# Designing a minibinder against an NC domain protein

The target is an NC domain protein from Gammaproteobacteria, possibly a single domain of it.

Target sequence: MGIIKSFIDNVFRDRVTPVIGSVLYCDLTGRLTSHSGIYIGNNHIIHLNGRGIVERVTPDEFIDGTTAMSIYVSCNGTTPVGCKKAANRAKQMLGKTRDYNMLFDNCHQFVAGCLTGDFEYNASNFLWILEMKTENYTGSNTWRVWDR

Starting binder: NKKIEILERIKEFFMDSDELSEDTKKIAKDIFELTGQSKGNGKALKIFKSLSLPVLKQLKKQLEKRANETDDEDERQIAKQFIAALEELIAKKQ

Here is the predicted structure of the unmutated complex.
């Protein structure tokens, strides 16, 4: 009884649904890279894609449809958090182009620009820097898997 | 992977310094190893947030020295990104 209850509690407590302006990231399967975006509601994400285009996508399109990948949501404890200004900025950038360079993790630079309002700042080369900016602009202290 | 090679060169620059204490070198080694990971485990950020103001300033100064000395523009830009992140952490502690 206790083992089954603990398992159920852990599964349901570890999964969340993003809110408008949540920062999302996923690990690209088989690579030492990650990918990030901003949740804008209605099951849509805005991200900088691998062609350098800011586009609106579904969660499946965000992860390229592999079952080995999870989407992580910015959370304060068990509560998903977001930055509404970041969602608004992401929408304003739709259709724009930017250089994409895996060396500099330009998808993270785009997300940091949405959070900060400064898209020319080349600051999110590493995931820990994006985590710092996400904490500062959303109150996030952890990541939890999106229950899709 | 050029990003990992650059990170290793920056780490070696820290380890070879005559100006950094052995304790600071141990901290830098851990930070650069964790920074090379592509997982959101929060360990690198936690370490950075726990550092004293003097240590953060020493890390920043050493990165500034490397950014000035390197001939590799990619390495310079990576060092500058670290510097900008350290400046943000320093400002929050002051």
């Amino acid at each position: 009884m206790g083992i089954i209850k603990s398992f159920i509690d852990n599964v349901f407590r570890d999964r969340v649904t993003p809110v408008i302006g949540s920062v999302l990231y996923c690990d690209l399967t088989g690579r030492l890279t990650s990918h990030s975006g901003i949740y804008i509601g209605n099951n849509h994400i805005i991200h900088l894609n691998g062609r350098g285009i800011v586009e609106r996508v579904t969660p499946d399109e965000f992860i390229d449809g592999t079952t080995a990948m999870s989407i992580y949501v910015s959370c304060n404890g068990t509560t998903p958090v977001g930055c509404k200004k970041a969602a608004n900025r992401a929408k304003q950038m739709l259709g724009k182009t930017r250089d994409y360079n895996m060396l500099f993790d330009n998808c993270h630079q785009f997300v940091a620009g949405c959070l900060t309002g400064d898209f020319e700042y080349n600051a999110s080369n590493f995931l820990w820097i994006l985590e710092m900016k996400t904490e500062n602009y959303t109150g996030s202290n952890t990541w939890r898997v999106w229950d899709r | 992977n050029k990003k990992i090679e650059i990170l290793e060169r920056i780490k070696e620059f820290f380890m070879d310094s005559d100006e950094l204490s052995e304790d600071t070198k141990k901290i830098a080694k851990d930070i650069f190893e964790l920074t090379g990971q592509s997982k959101g485990n929060g360990k690198a950020l936690k370490i950075f947030k726990s550092l004293s103001l003097p240590v953060l300033k020493q890390l920043k100064k050493q990165l500034e020295k490397r950014a000035n000395e390197t001939d590799d523009e990619d390495e310079r830009q990576i060092a500058k990104q670290f510097i900008a992140a350290l400046e943000e952490l320093i400002a929050k502690k002051q």

All structures and effects on binding described here are computed estimates, and none has been tested experimentally.

## Design 1

Problem: With the starting binder as the baseline, what happens on swapping Glu88 to Lys in helix 5?

Solution: The design scores far below the baseline. Glu88 packs against the target's Met132 and forms a salt bridge with Lys133. Lysine would put two positive charges together, a likely reason why no reliable bound arrangement emerges.

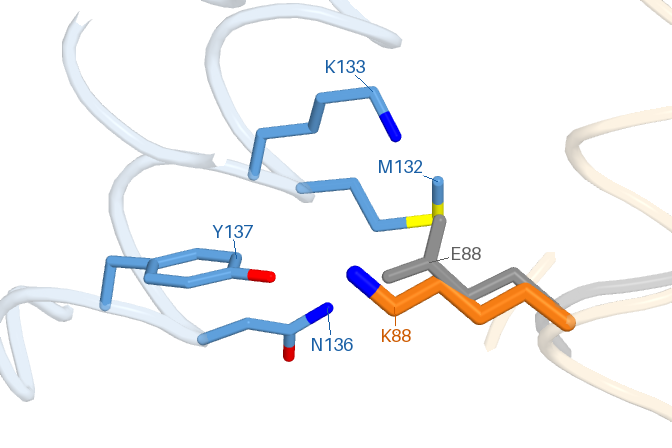
Glu88 to Lys, overlaid on the baseline pose near target Met132 and Lys133, with the old side chain gray, the new one orange and target residues blue. Each close-up shows one of several predicted models, with close polar atoms joined by dashes; the text goes by what most predictions agree on, which may be fewer bonds.

## Design 2

Problem: What does swapping Phe48 to Glu in helix 3 do?

Solution: It is predicted to destabilize the complex greatly. Phe48 rests against the target's Trp128, whereas the variant cannot be placed with confidence. Burying a carboxylate beside that large ring probably costs too much lost hydration.

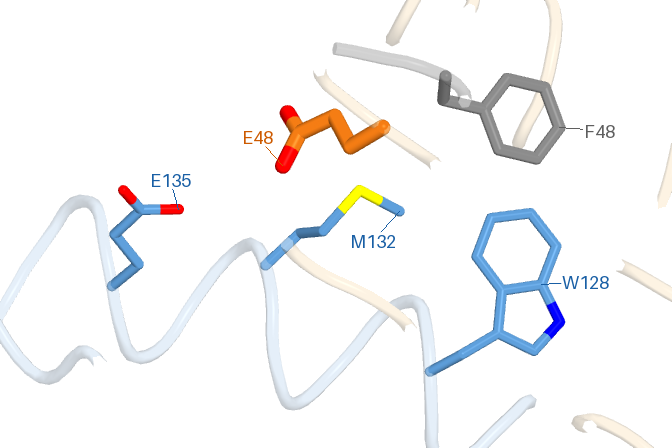
Phe48 to Glu, with target Trp128, Met132 and Glu135.

## Design 3

Problem: How do Leu45 to Ile and Lys49 to Arg in helix 3 fare alongside Ala84 to Leu and Ala85 to Phe in helix 5?

Solution: Together they rank lower. Arg49 keeps the salt bridge to the target's Glu135, Phe85 adds Met132 to its contacts with Trp128 and Ile129, and Leu84 grazes Ala123. However, Ile45 loses Trp128, and binder Ser38 leaves target Leu32 and Thr33. These losses may outweigh the gains, though no swap is isolated.

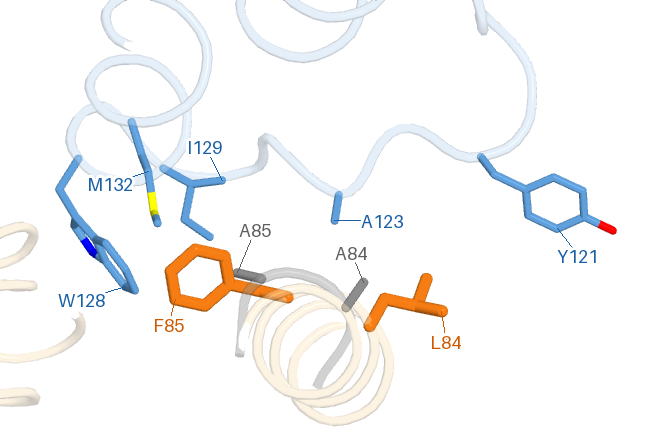
Ala85 to Phe and Ala84 to Leu, with target Ala123, Trp128, Ile129 and Met132.

## Design 4

Problem: What follows from swapping Leu45 to Arg?

Solution: The variant is predicted to bind much more weakly. Leucine packs against the target's Trp128, Glu131 and Met132. Arginine gains a salt bridge to Glu135 but gives up Trp128, and binder Ser38 again loses its hold. An exposed charge pair seems a poor trade for nonpolar packing.

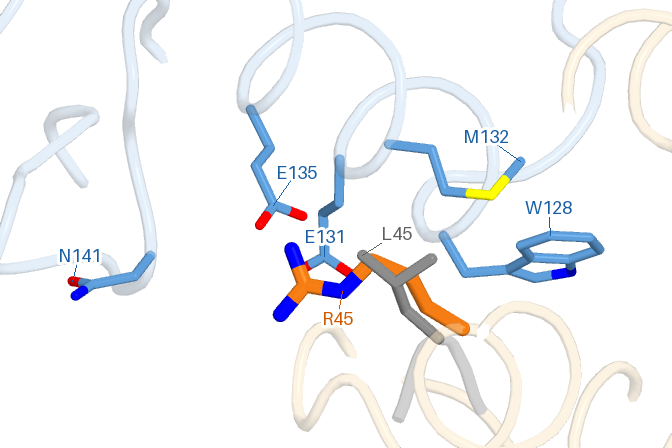
Leu45 to Arg, with target Trp128, Glu131, Met132 and Glu135.

## Design 5

Problem: How does Phe48 to Met compare with the baseline?

Solution: It scores above it and becomes the new baseline. Both side chains pack against the target's Trp128, and a few contacts disappear elsewhere, so the contacts do not explain the gain. Flexible, nonpolar methionine may simply fit the ring more comfortably.

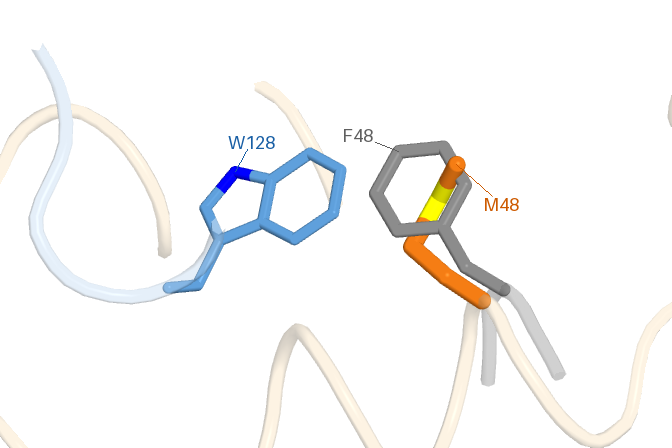
Phe48 to Met, with target Trp128.

## Design 6

Problem: What comes of Lys3 to Ala in helix 1, Gln37 to Glu in helix 2, Ser38 to Ala in the following loop, and Glu88 to Gln?

Solution: The combination is far inferior by the score. Gln88 keeps the target's Met132 and hydrogen-bonds to Asn136, but loses the Lys133 salt bridge. Ala38 no longer packs on Thr33, while binder positions 3 and 37 shed light contacts. The missing charge pair is one plausible contributor.

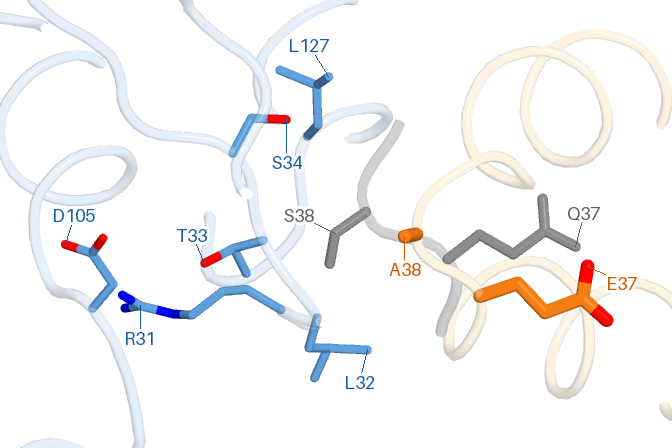
Ser38 to Ala and Gln37 to Glu, with target Arg31, Leu32 and Thr33.

## Design 7

Problem: What is the effect of Phe82 to His in helix 5?

Solution: The design ranks lower. Histidine retains the target's Phe126 and Trp128 and adds Ile129, while binder Gln81 stops packing against Asn125. A smaller, more polar ring probably suits this hydrophobic patch less well.

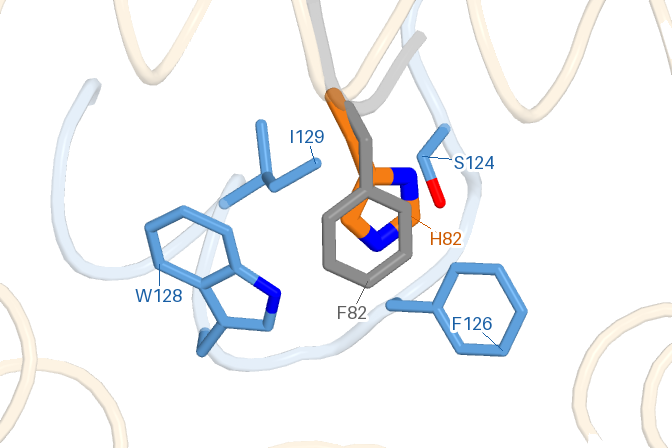
Phe82 to His, with target Phe126, Trp128 and Ile129.

## Design 8

Problem: How does the binder respond to Lys2 to Glu in helix 1, Leu45 to Phe, and Glu88 to Ile with Lys92 to Tyr in helix 5?

Solution: Predicted binding is far weaker, and the bound position is uncertain. Lys2 has no stable target contact to lose. The other swaps alter the packing on the target's Trp128, remove the charge facing Lys133 and replace a hydrogen-bond partner of Asn136. Their shares cannot be separated.

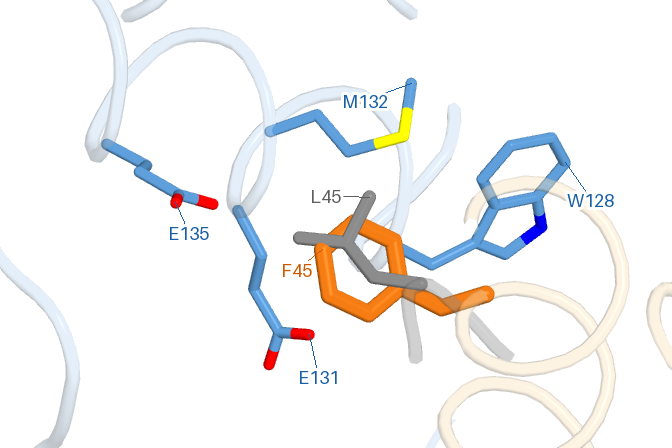
Leu45 to Phe, with target Trp128, Glu131, Met132 and Glu135.

## Design 9

Problem: What about Thr35 to Ser in helix 2, Lys39 to Tyr in the next loop, and Gln81 to Tyr with Ala85 to Gln in helix 5?

Solution: This set scores far below the baseline, with no dependable model of the complex. Thr35 packs on the target's Phe126 and Trp128, Gln81 hydrogen-bonds to Asn125, Ala85 sits against Ile129, and Lys39 only brushes Leu127. Losing threonine's methyl group or crowding helix 5 could each hurt.

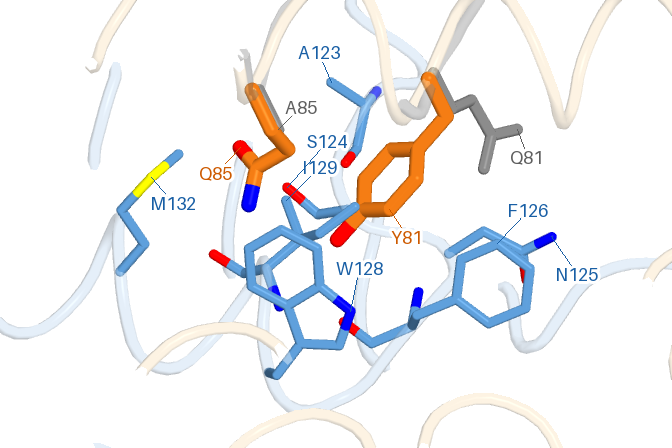
Gln81 to Tyr and Ala85 to Gln, overlaid on the baseline pose near target Asn125 and Ile129.

## Design 10

Problem: Where do the loop swaps Gly40 to Ala and Gly42 to Ser rank when joined by Met48 to Leu and Phe82 to His?

Solution: They rank much lower. Ala40 keeps its backbone hydrogen bond to the target's Tyr25 and adds packing on Tyr25 and Trp143. Ser42 still skims Glu131 and Leu48 still meets Trp128, but His82 loses Trp128. His82 is unfavorable alone, and replacing two glycines may also strain the loop.

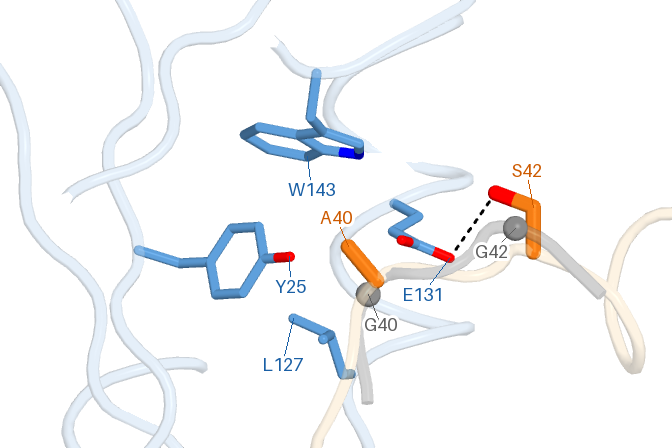
Gly40 to Ala and Gly42 to Ser, with target Tyr25, Glu131 and Trp143.

## Design 11

Problem: What results from Leu7 to Asp in helix 1, Ala44 to Val in helix 3, and Phe82 to Leu with Leu89 to Lys in helix 5?

Solution: The swaps are predicted to destabilize the complex severely, leaving its geometry unresolved. All four original residues pack against the target's Phe126, Trp128 or Met132. Introducing two charges onto this nonpolar surface is a likely cause, although the changes in size may matter too.

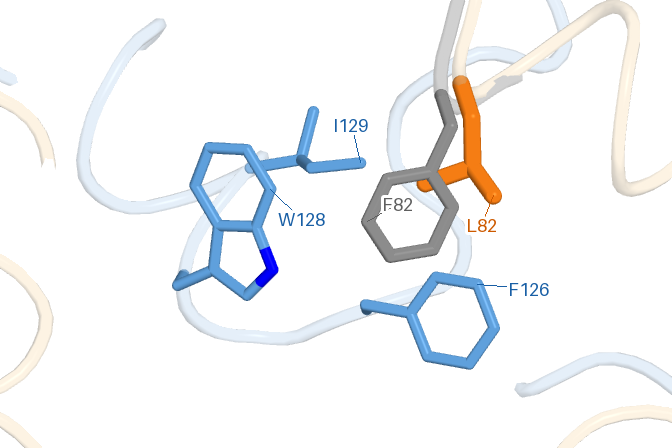
Phe82 to Leu, overlaid on the baseline pose near target Phe126, Trp128 and Ile129.

## Design 12

Problem: What does Lys49 to Gly in helix 3 change?

Solution: By the score, the design is greatly inferior. The salt bridge to the target's Glu135 disappears and nothing replaces it. Glycine also tends to loosen helices, which may add to the cost.

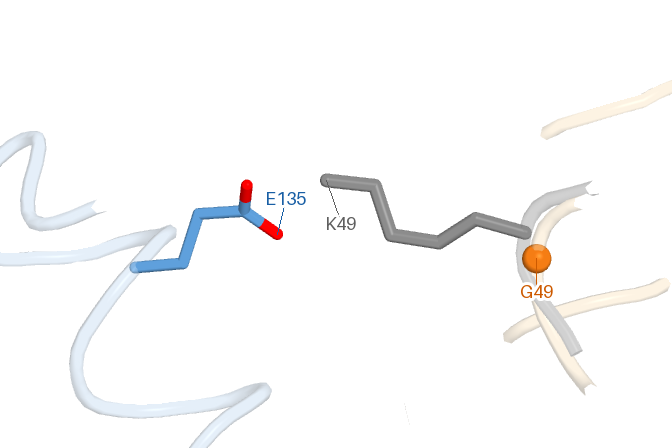
Lys49 to Gly, with target Glu135.

## Design 13

Problem: How do Glu12 to Asp in helix 1, Gln37 to Asn, Lys43 to Ala in helix 3, and Gln81 to Glu perform together?

Solution: The design is predicted to bind more tightly, and all four swaps enter the baseline. Glu81 keeps glutamine's contacts with the target's Ala123 and Asn125, adds a hydrogen bond to the Asn125 backbone, and reaches Ser124, Phe126 and Ile129. Binder Lys3 and Ile4 also gain packing. Asp12 and Ala43 make no lasting target contact, and Asn37 just brushes Arg31. Glu81 is a plausible contributor, but it is not tested alone.

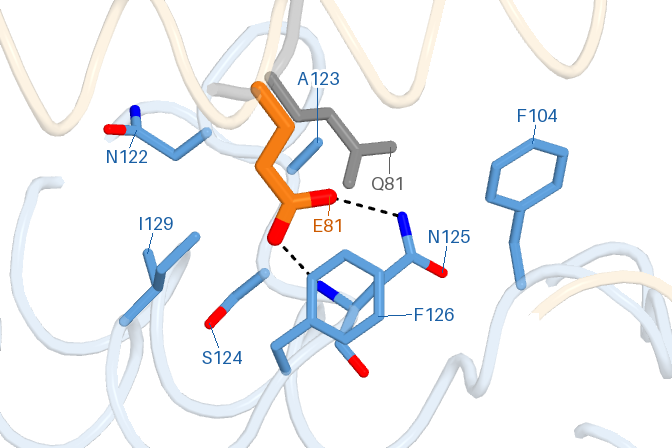
Gln81 to Glu, with target Ala123, Ser124, Asn125, Phe126 and Ile129.

## Design 14

Problem: What does Leu45 to Phe do by itself?

Solution: It scores below the baseline. Phenylalanine keeps the target's Trp128, Glu131 and Met132 and adds Glu135, but binder Lys3 and Ile4 lose packing on Leu32 and Arg31, respectively. The bulkier ring may shift the binder enough to loosen that edge.

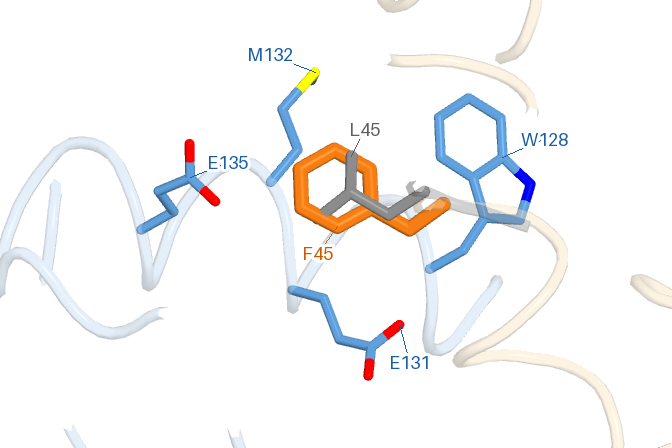
Leu45 to Phe, with target Trp128, Glu131, Met132 and Glu135.

## Design 15

Problem: What happens with Asn1 to Asp at the N-terminus, Gly36 to Gln in helix 2, Leu45 to His and Met48 to Ile?

Solution: The variant ranks lower. Gln36 gains hydrogen bonds to the target's Arg31 and the Leu32 backbone, Asp1 loses a faint Arg31 contact, and Ile48 stays on Trp128. His45 hydrogen-bonds to Glu135 but leaves Trp128 and Glu131. Polar gains may again fail to repay lost packing, though the swaps' effects are entangled.

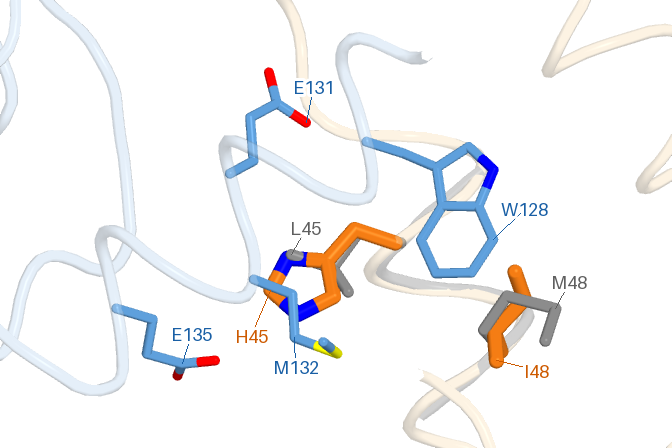
Leu45 to His and Met48 to Ile, with target Trp128, Glu131, Met132 and Glu135.

## Design 16

Problem: What is the effect of Val55 to Ala in helix 4?

Solution: The design scores about level with the baseline, and the swap is not kept. Neither side chain makes steady contact with the target. A new hydrogen bond from the backbone of binder Gly36 to target Arg31 brings no clear benefit.

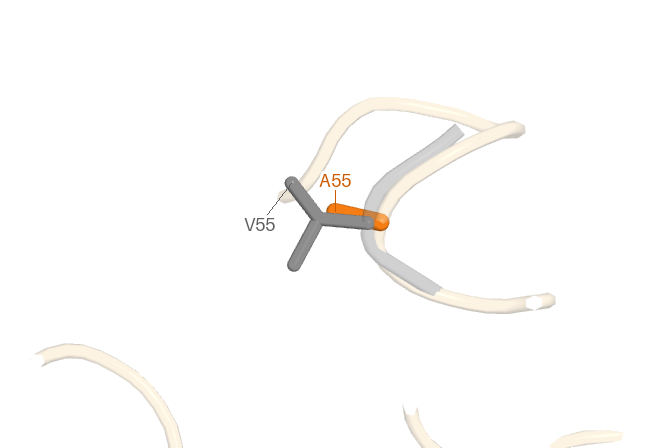
Val55 to Ala, with no target residue close enough to be drawn.

## What the predictions favor

Design 13 is best overall, ranking above the start with a confidently modeled interface. It carries Glu12 to Asp, Gln37 to Asn, Lys43 to Ala, Phe48 to Met and Gln81 to Glu.

Final binder: NKKIEILERIKDFFMDSDELSEDTKKIAKDIFELTGNSKGNGAALKIMKSLSLPVLKQLKKQLEKRANETDDEDERQIAKEFIAALEELIAKKQ

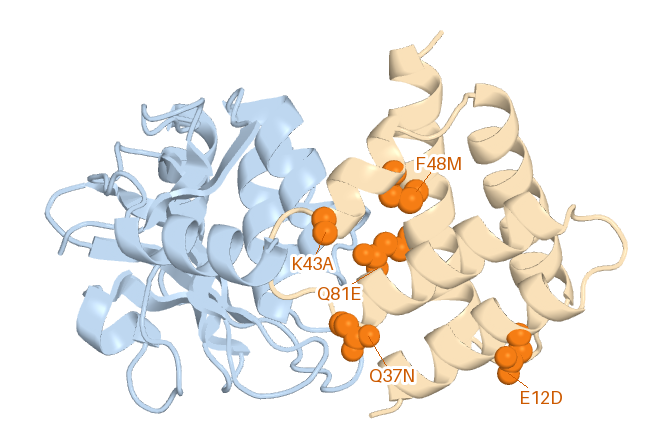
The final complex, with the target pale blue, the binder pale orange and side chains that differ from the start as orange spheres.

The predictions favor a close-fitting, largely nonpolar surface over the target's Phe126, Trp128, Ile129 and Met132. The binder supplies it through Leu7, Thr35, Ala44, Leu45, Met48, Ile78, Phe82, Ala85 and Leu89. Shape appears to matter: leucine outranks phenylalanine at position 45, and methionine does so at 48.

Around that patch, the favored design pairs binder Lys49 with target Glu135 and binder Glu88 with target Lys133. Its Glu81 hydrogen-bonds to target Asn125, and the backbone of its Gly40 to target Tyr25.

The predictions argue against breaking those salt bridges, placing charged or more polar side chains at binder positions 45, 48 and 82, and trading packing on the target's Trp128 for polar contacts at the rim.